The surface covered by this nanobody lay on a hemerythrin-like domain-containing protein from Pseudomonadota. It comprised a helical face, where hydrophobic side chains sat among acidic ones, and the neighbouring N-terminal loop.

Target sequence: MQKFHLAWDESRHSLGIPSLDRQHRGMMDLVNELAEAVAHGCSYEQAHQQMEKILDFVADHFADEEALMRKHDFPGLKQHAAEHEKLLREAATLMETYDAGHADRALLITAFLTDCVENHILHEDRVVSQYFREQGIKAD

Starting nanobody: QVQLQESGGGLVQAGGSLRLSCAVSGIPVSEVRVYWYRQAPGKQRELVAIIVTNGNTLYADSAKGRFTISRDNTKNTVYLQMDNLKPEDTAVYYCNAAYWISNYWGQGTQVTVSS

Modelled complex:
Amino acid sequence: MQKFHLAWDESRHSLGIPSLDRQHRGMMDLVNELAEAVAHGCSYEQAHQQMEKILDFVADHFADEEALMRKHDFPGLKQHAAEHEKLLREAATLMETYDAGHADRALLITAFLTDCVENHILHEDRVVSQYFREQGIKAD
Amino acid sequence: QVQLQESGGGLVQAGGSLRLSCAVSGIPVSEVRVYWYRQAPGKQRELVAIIVTNGNTLYADSAKGRFTISRDNTKNTVYLQMDNLKPEDTAVYYCNAAYWISNYWGQGTQVTVSS
């Protein structure tokens, strides 16, 4: 049986910021729940509800990250916030095309969310954690 | 400029196997999601398989257990291994690479399964 799973890897994913690490794990858990539901033939309503839950969690997470960056005068805040806005806008666009009864649409959205979550952690947020370490900031 | 070229299609007897290739140029294949789709005459195009950038794979029900998607980053190529082929698998197979919301399509390769 094919099993999709985003696995937390401390060396690749940890920012050294406990609150953000917990949120990132939570996002990965929510995506894994969607992938599992889709693999087992969930209803349109179940998948849609899970997708909205993921987007709400992501939006809250982005707000918390931006607040933390603002608190510590992170010089890349504007660029990072622009990427957050782009990700949310692109996710909203995909959700507008999601139709009842199209199992392949749920697979496409699951694949998109997987890449967004992992790329955000690996490429976007690492810059923030490196700055905090270089400045001796112990965020949390 | 991102370009996709499918190959490996052809005529095969039922029960046989084929391996399709999707050669990607213009971007590292590890940076894109790659989809295989197929379209039979008179039917709508349907999803077959997905490989995401981290290497995880997802399959439509029609493909599970018979088809395997894989990726070779050194050749910048995605494959679709199709085993135990049936006449209903006859279709034009397309690969699609997605980078964020941008999509790039190949021209397709014909697969014909004779009974």

All structures and binding effects described here were computed, and none was measured. Residues are numbered sequentially along each chain, without an antibody numbering scheme. Every edit was made in the binder, on the best design so far, called the baseline.

## Step 1: N56Q

N56Q lengthened a CDR2 amide side chain by one methylene. The starting design had no reliable pose from which to read contacts. The variant seemed, in the model, to bind far more strongly, and it became the baseline. Q56 lay against target F4 and hydrogen-bonded to the backbone of target H5. The extra reach probably let the amide anchor the N-terminal loop.

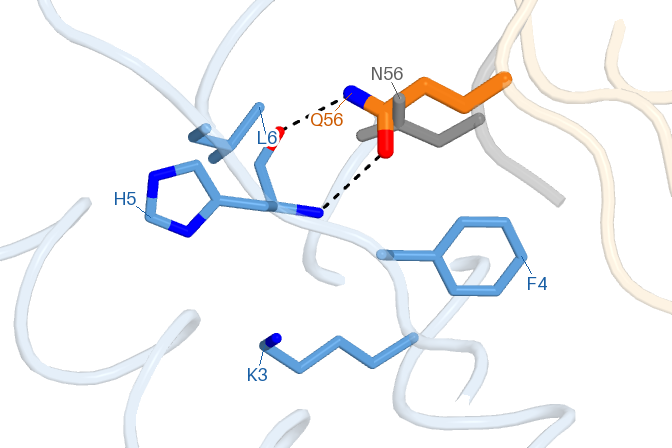
N56Q beside target K3, F4, H5 and L6, with the old side chain gray, the new one orange and target residues blue. Only one of the repeated predictions is pictured each time, with dashes for its possible hydrogen bonds; the text counts only contacts that most of the models share.

## Step 2: R33P and I50V

R33 in CDR1 had touched target A111 and F112 and formed a salt bridge with D115, while I50 in CDR2 had met target F4, L107 and A111. With R33P and I50V, predicted binding was greatly diminished. No dependable pose remained. The lost charge pair, the constraint of proline or the smaller valine could each have contributed.

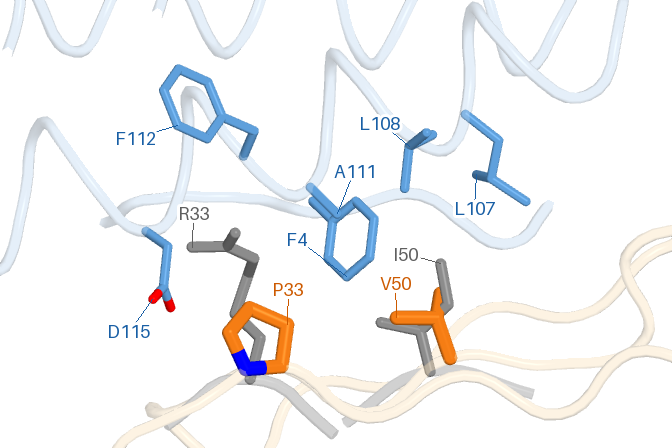
R33P and I50V with target F4, L107, A111, F112 and D115.

## Step 3: T53H and W100F

T53H replaced a CDR2 threonine hydrogen-bonded to target D115 and N119, and W100F shrank a CDR3 ring resting on target L87 and C116. The computed consequence was much worse binding, without a settled pose. Histidine may have been unable to reproduce the bonds of the small hydroxyl, although neither edit was tested alone.

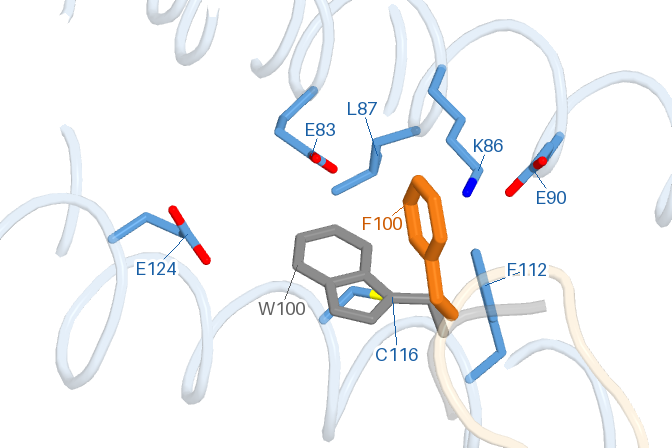
W100F, laid onto the earlier design's pose, near target K86, L87, E90 and C116.

## Step 4: V52H and T53N

V52H and T53N altered adjacent CDR2 residues. V52 had contacted target F4, A111 and D115, and T53 had bonded to D115 and N119. Modelling suggested that the binder lost much of its affinity, and it could not be placed reliably. A bulky imidazole or a disturbed hydrogen-bond geometry could have been responsible.

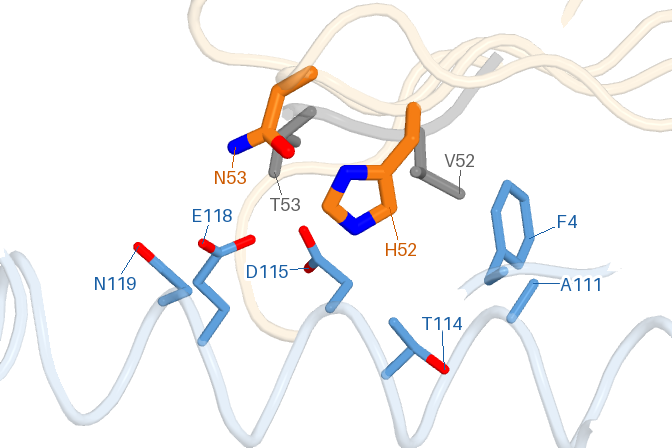
V52H and T53N with target F4, A111, D115 and N119.

## Step 5: I50F and I101A

I50F put a ring where isoleucine had met target F4, L107 and A111. I101A trimmed a CDR3 side chain lying against target E90 and L94. Under these edits, predicted affinity moved sharply downward, and no clear binding mode emerged. Phenylalanine may have crowded the hydrophobic patch while alanine gave up contact.

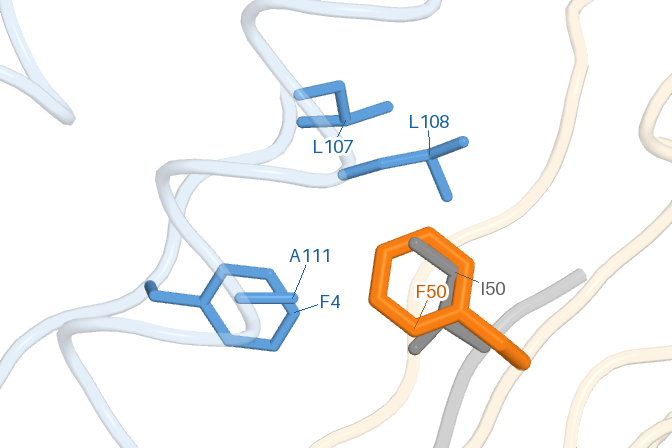
I50F facing target F4, L107, L108 and A111.

## Step 6: Q56P

Q56P removed the glutamine that touched target F4 and bonded to the H5 backbone. The variant was classed as strongly affinity-lowering in the prediction, with no trustworthy pose. Proline has no side-chain group for that hydrogen bond, and its ring may also have distorted CDR2.

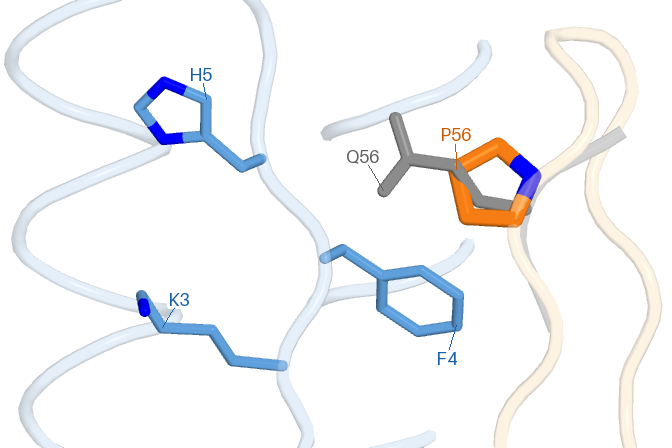
Q56P, overlaid on the earlier design's pose, beside target K3, F4 and H5.

## Step 7: V52N

V52N placed a small amide where valine had met target F4, A111 and D115. The modelled variant seemed to bind about as strongly as the baseline and was not kept. N52 still touched F4 and D115, but not A111. Elsewhere, binder Y59 gained packing against target Q2, and binder W100 against target E124. Position 52 apparently tolerated a compact polar residue, perhaps helped by those additions.

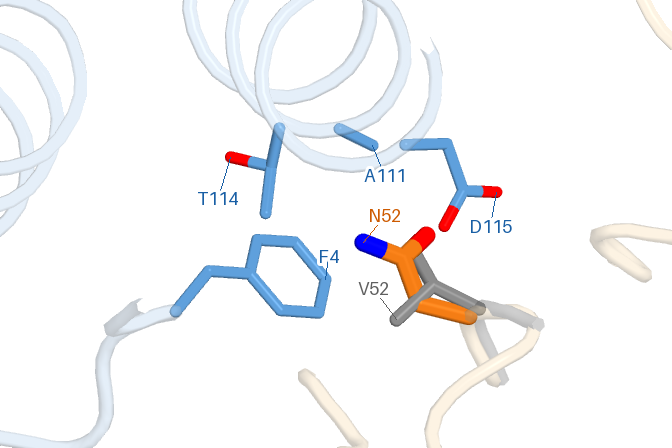
V52N among target F4, A111, T114 and D115.

## Step 8: L58D and W100S

L58 in CDR2 had lain against target Q2, K3, F4 and L107, and W100 against target L87 and C116. With L58D and W100S, predicted binding was preserved, and the baseline stood. D58 kept the leucine's partners except Q2, and binder Y59 lost its backbone hydrogen bond to Q2. S100 only grazed target K86, E90 and F112. Neither large hydrophobic side chain therefore appeared essential.

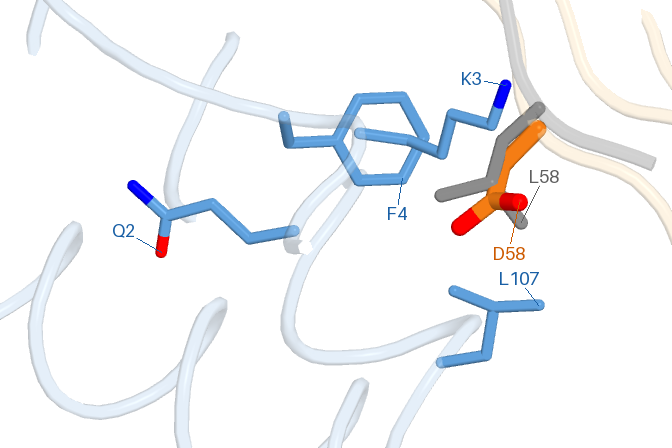
L58D with target Q2, K3, F4 and L107.

## Step 9: Q56M and L58I

Q56M replaced the amide bonded to target H5, and L58I moved the branch point of the side chain touching target Q2, K3, F4 and L107. As a result, computed binding worsened greatly and the pose became uncertain. Methionine has similar reach to glutamine but cannot donate a side-chain hydrogen bond, a plausible cause that could not be separated from L58I.

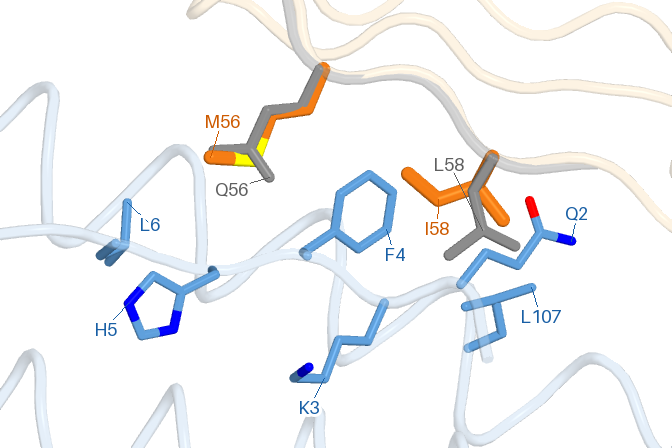
Q56M and L58I, laid onto the earlier design's pose, near target Q2, F4, H5 and L107.

## Step 10: I101K

I101K introduced a positive charge where isoleucine had rested on target E90 and L94. Modelling suggested that the binder lost affinity. K101 touched E90 and made a backbone hydrogen bond to it, but sat close to target R89 and no longer reached L94. Binder W100 also lost contact with target C116. Repulsion from R89 probably helped to outweigh the new bond.

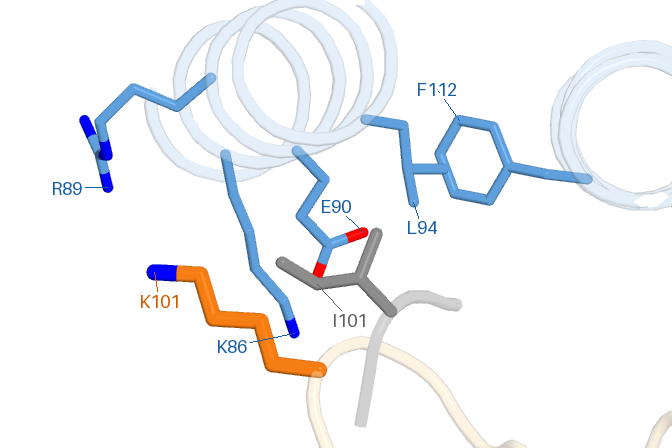
I101K among target K86, R89, E90 and L94.

## Step 11: P28A and Q56D

P28A changed a CDR1 residue with no lasting target contact, and Q56D changed the partner of target F4 and H5. Under this pair, expected affinity fell steeply, leaving no well-defined pose. Aspartate is as short as the original asparagine and lacks an amide donor, so it probably missed the backbone bond. An effect of P28A on loop shape remained possible.

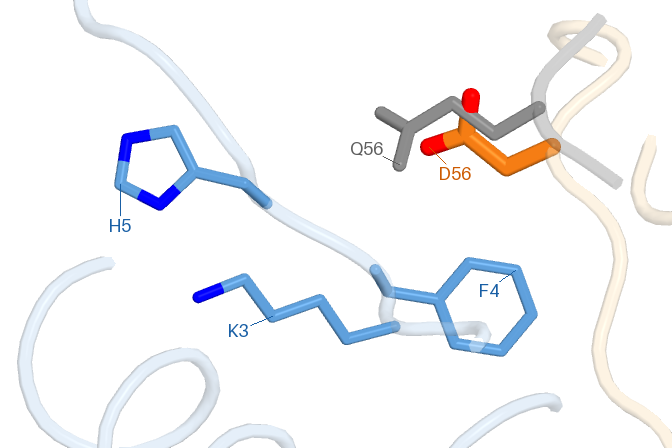
Q56D next to target K3, F4 and H5.

## Step 12: N54D and I101A

N54D made acidic a CDR2 residue hydrogen-bonded to target E118, while I101A shortened the side chain on target E90 and L94. The prediction marked this variant as severely affinity-lowering, and its placement was unresolved. Repulsion between D54 and E118 was a reasonable explanation, but I101A, also present in step 5, could not be cleared.

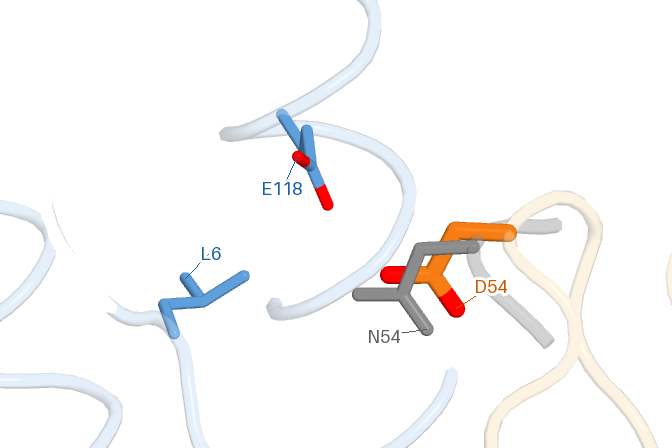
N54D with target L6 and E118.

## Step 13: Q56L

Q56L exchanged the amide at target F4 and H5 for a branched hydrocarbon. The variant seemed to bind far less strongly than the baseline in the model, which found no reliable pose. Leucine could in principle have covered F4, so this single edit suggested that hydrophobic contact was no substitute for glutamine's hydrogen bond.

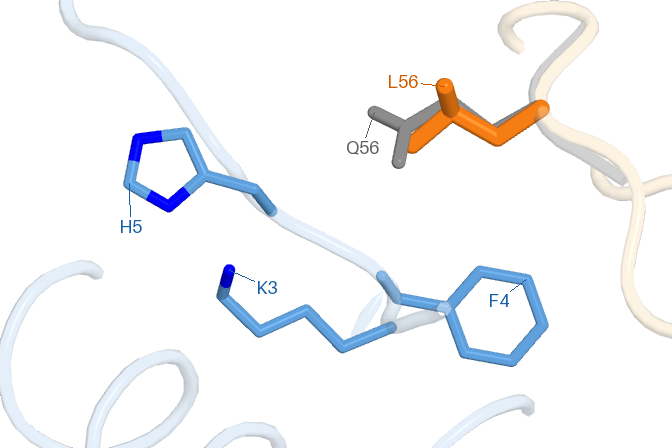
Q56L, overlaid on the earlier design's pose, with target K3, F4 and H5.

## Step 14: V52I and W100L

V52 had touched target F4, A111 and D115, and W100 had touched target L87 and C116. With V52I and W100L, predicted binding was enhanced, and both edits entered the baseline. I52 lay against target F4, A111 and T114, while L100 met target E90. The added methyl at 52 may have filled the space beside the helix better, although the gain belonged to the pair.

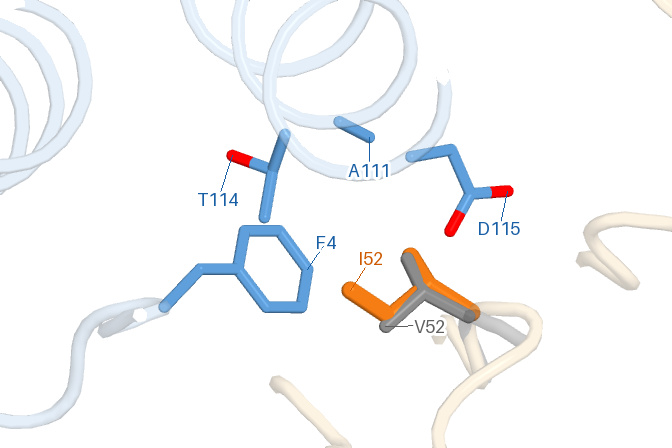
V52I among target F4, A111, T114 and D115.

## Step 15: I101P and S102D

I101P and S102D changed CDR3, where I101 had contacted target E90 and L94 and S102 had no regular partner. Computed binding held, and the edits were not carried forward. P101 only brushed target K86 and E90, and D102 found no consistent contact. Binder L47 and I50 gained contacts with target L107 and A111, respectively, which may have offset the looser CDR3.

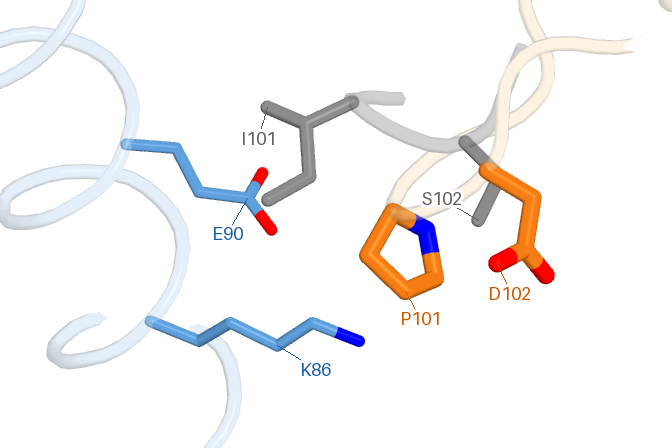
I101P and S102D near target K86 and E90, with the old binder laid onto the new pose.

## Step 16: R33D and L58V

R33D reversed the charge of the residue paired with target D115 and lying over A111 and F112. L58V shortened the side chain at target Q2, K3, F4 and L107. Modelling suggested a large loss of affinity, with no convincing pose. An aspartate facing D115 would turn attraction into repulsion, the likelier cause given that position 58 had accepted a change in step 8.

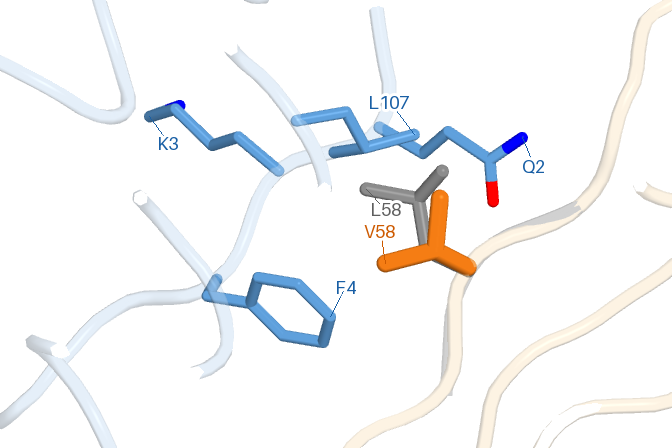
L58V, laid onto the earlier design's pose, beside target Q2, K3, F4 and L107.

## Step 17: L58G and N103H

L58G removed the side chain touching target Q2, K3, F4 and L107, and N103H changed a CDR3 residue without a persistent contact. Under these edits, predicted affinity moved upward, and both joined the baseline. G58 only skimmed F4 and L107, and H103 hardly reached target E90.

Binder framework residue L47 now met target L107 and L108, and binder I50 gained L108. Binder R33 lost target A111, L100 lost target E90, and Y59 lost its backbone bond to target Q2. Removing the leucine may have let the binder settle onto the hydrophobic patch, though neither edit was isolated.

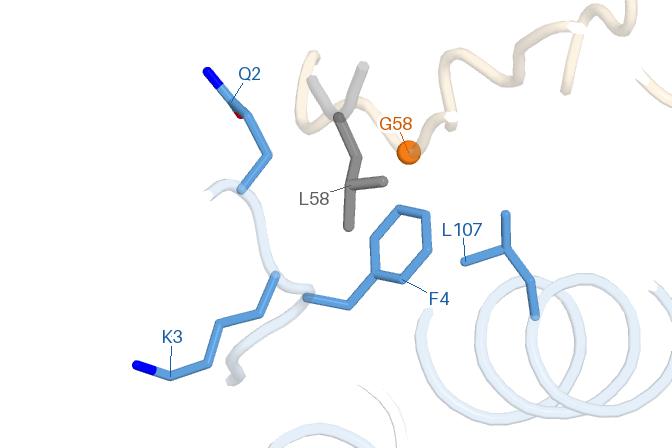
L58G with target Q2, K3, F4 and L107.

## Step 18: V32L and Y99R

V32L in CDR1 and Y99R in CDR3 changed residues that had no sustained contact with the target. The variant was classed as affinity-preserving in the prediction, and the baseline was retained. Neither new side chain engaged the target steadily, which probably explained the lack of effect.

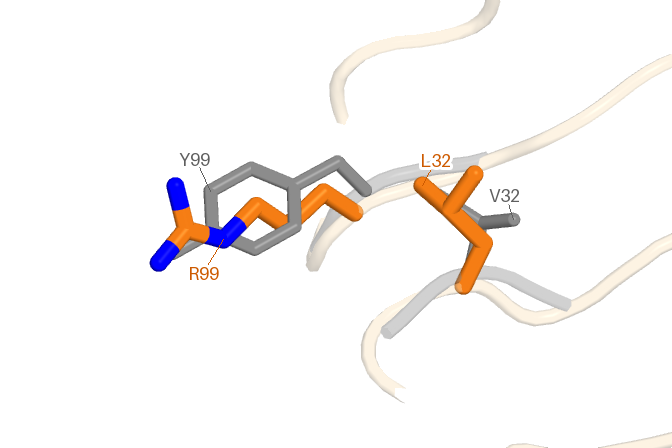
V32L and Y99R, with no target residue close enough to be drawn.

## The resulting design

The best design overall came from step 17 and carried V52I, N56Q, L58G, W100L and N103H. It had a confidently modelled interface and was predicted to bind far better than the start.

Final nanobody: QVQLQESGGGLVQAGGSLRLSCAVSGIPVSEVRVYWYRQAPGKQRELVAIIITNGQTGYADSAKGRFTISRDNTKNTVYLQMDNLKPEDTAVYYCNAAYLISHYWGQGTQVTVSS

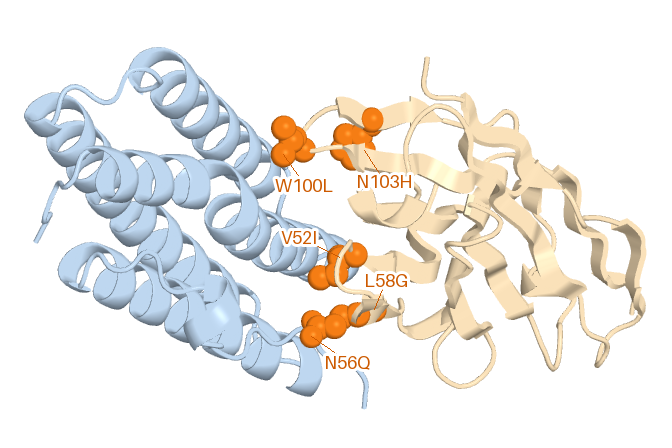
The whole final complex, with the target pale blue, the binder pale orange and the side chains that differ from the start as orange spheres.

## What the predictions favored

The predictions favored an interface carried mainly by CDR2. The clearest preference was glutamine at 56, long enough to lie against target F4 and bond to the H5 backbone. Along the acidic helix, they favored a positive R33 opposite target D115, a small hydroxyl-bearing T53 at D115 and N119, and a neutral amide at 54 facing E118. Those three preferences rested on contacts and paired edits.

The hydrophobic surface was best matched by aliphatic binder residues: L47 and I50 over target L107 and L108, and I52 against F4 and A111. Binder Y35 added contact with target L108, and T57 hydrogen-bonded to target Q2. Position 58 needed no side chain and position 100 no tryptophan, while I101 kept contact with target E90.

The predictions argued against shorter, nonpolar or proline replacements for Q56, and against lysine at 101 near target R89. Less certainly, because the edits came in pairs, they disfavored acidic residues at 33 or 54, proline at 33, replacement of T53, and rings at 50 or 52.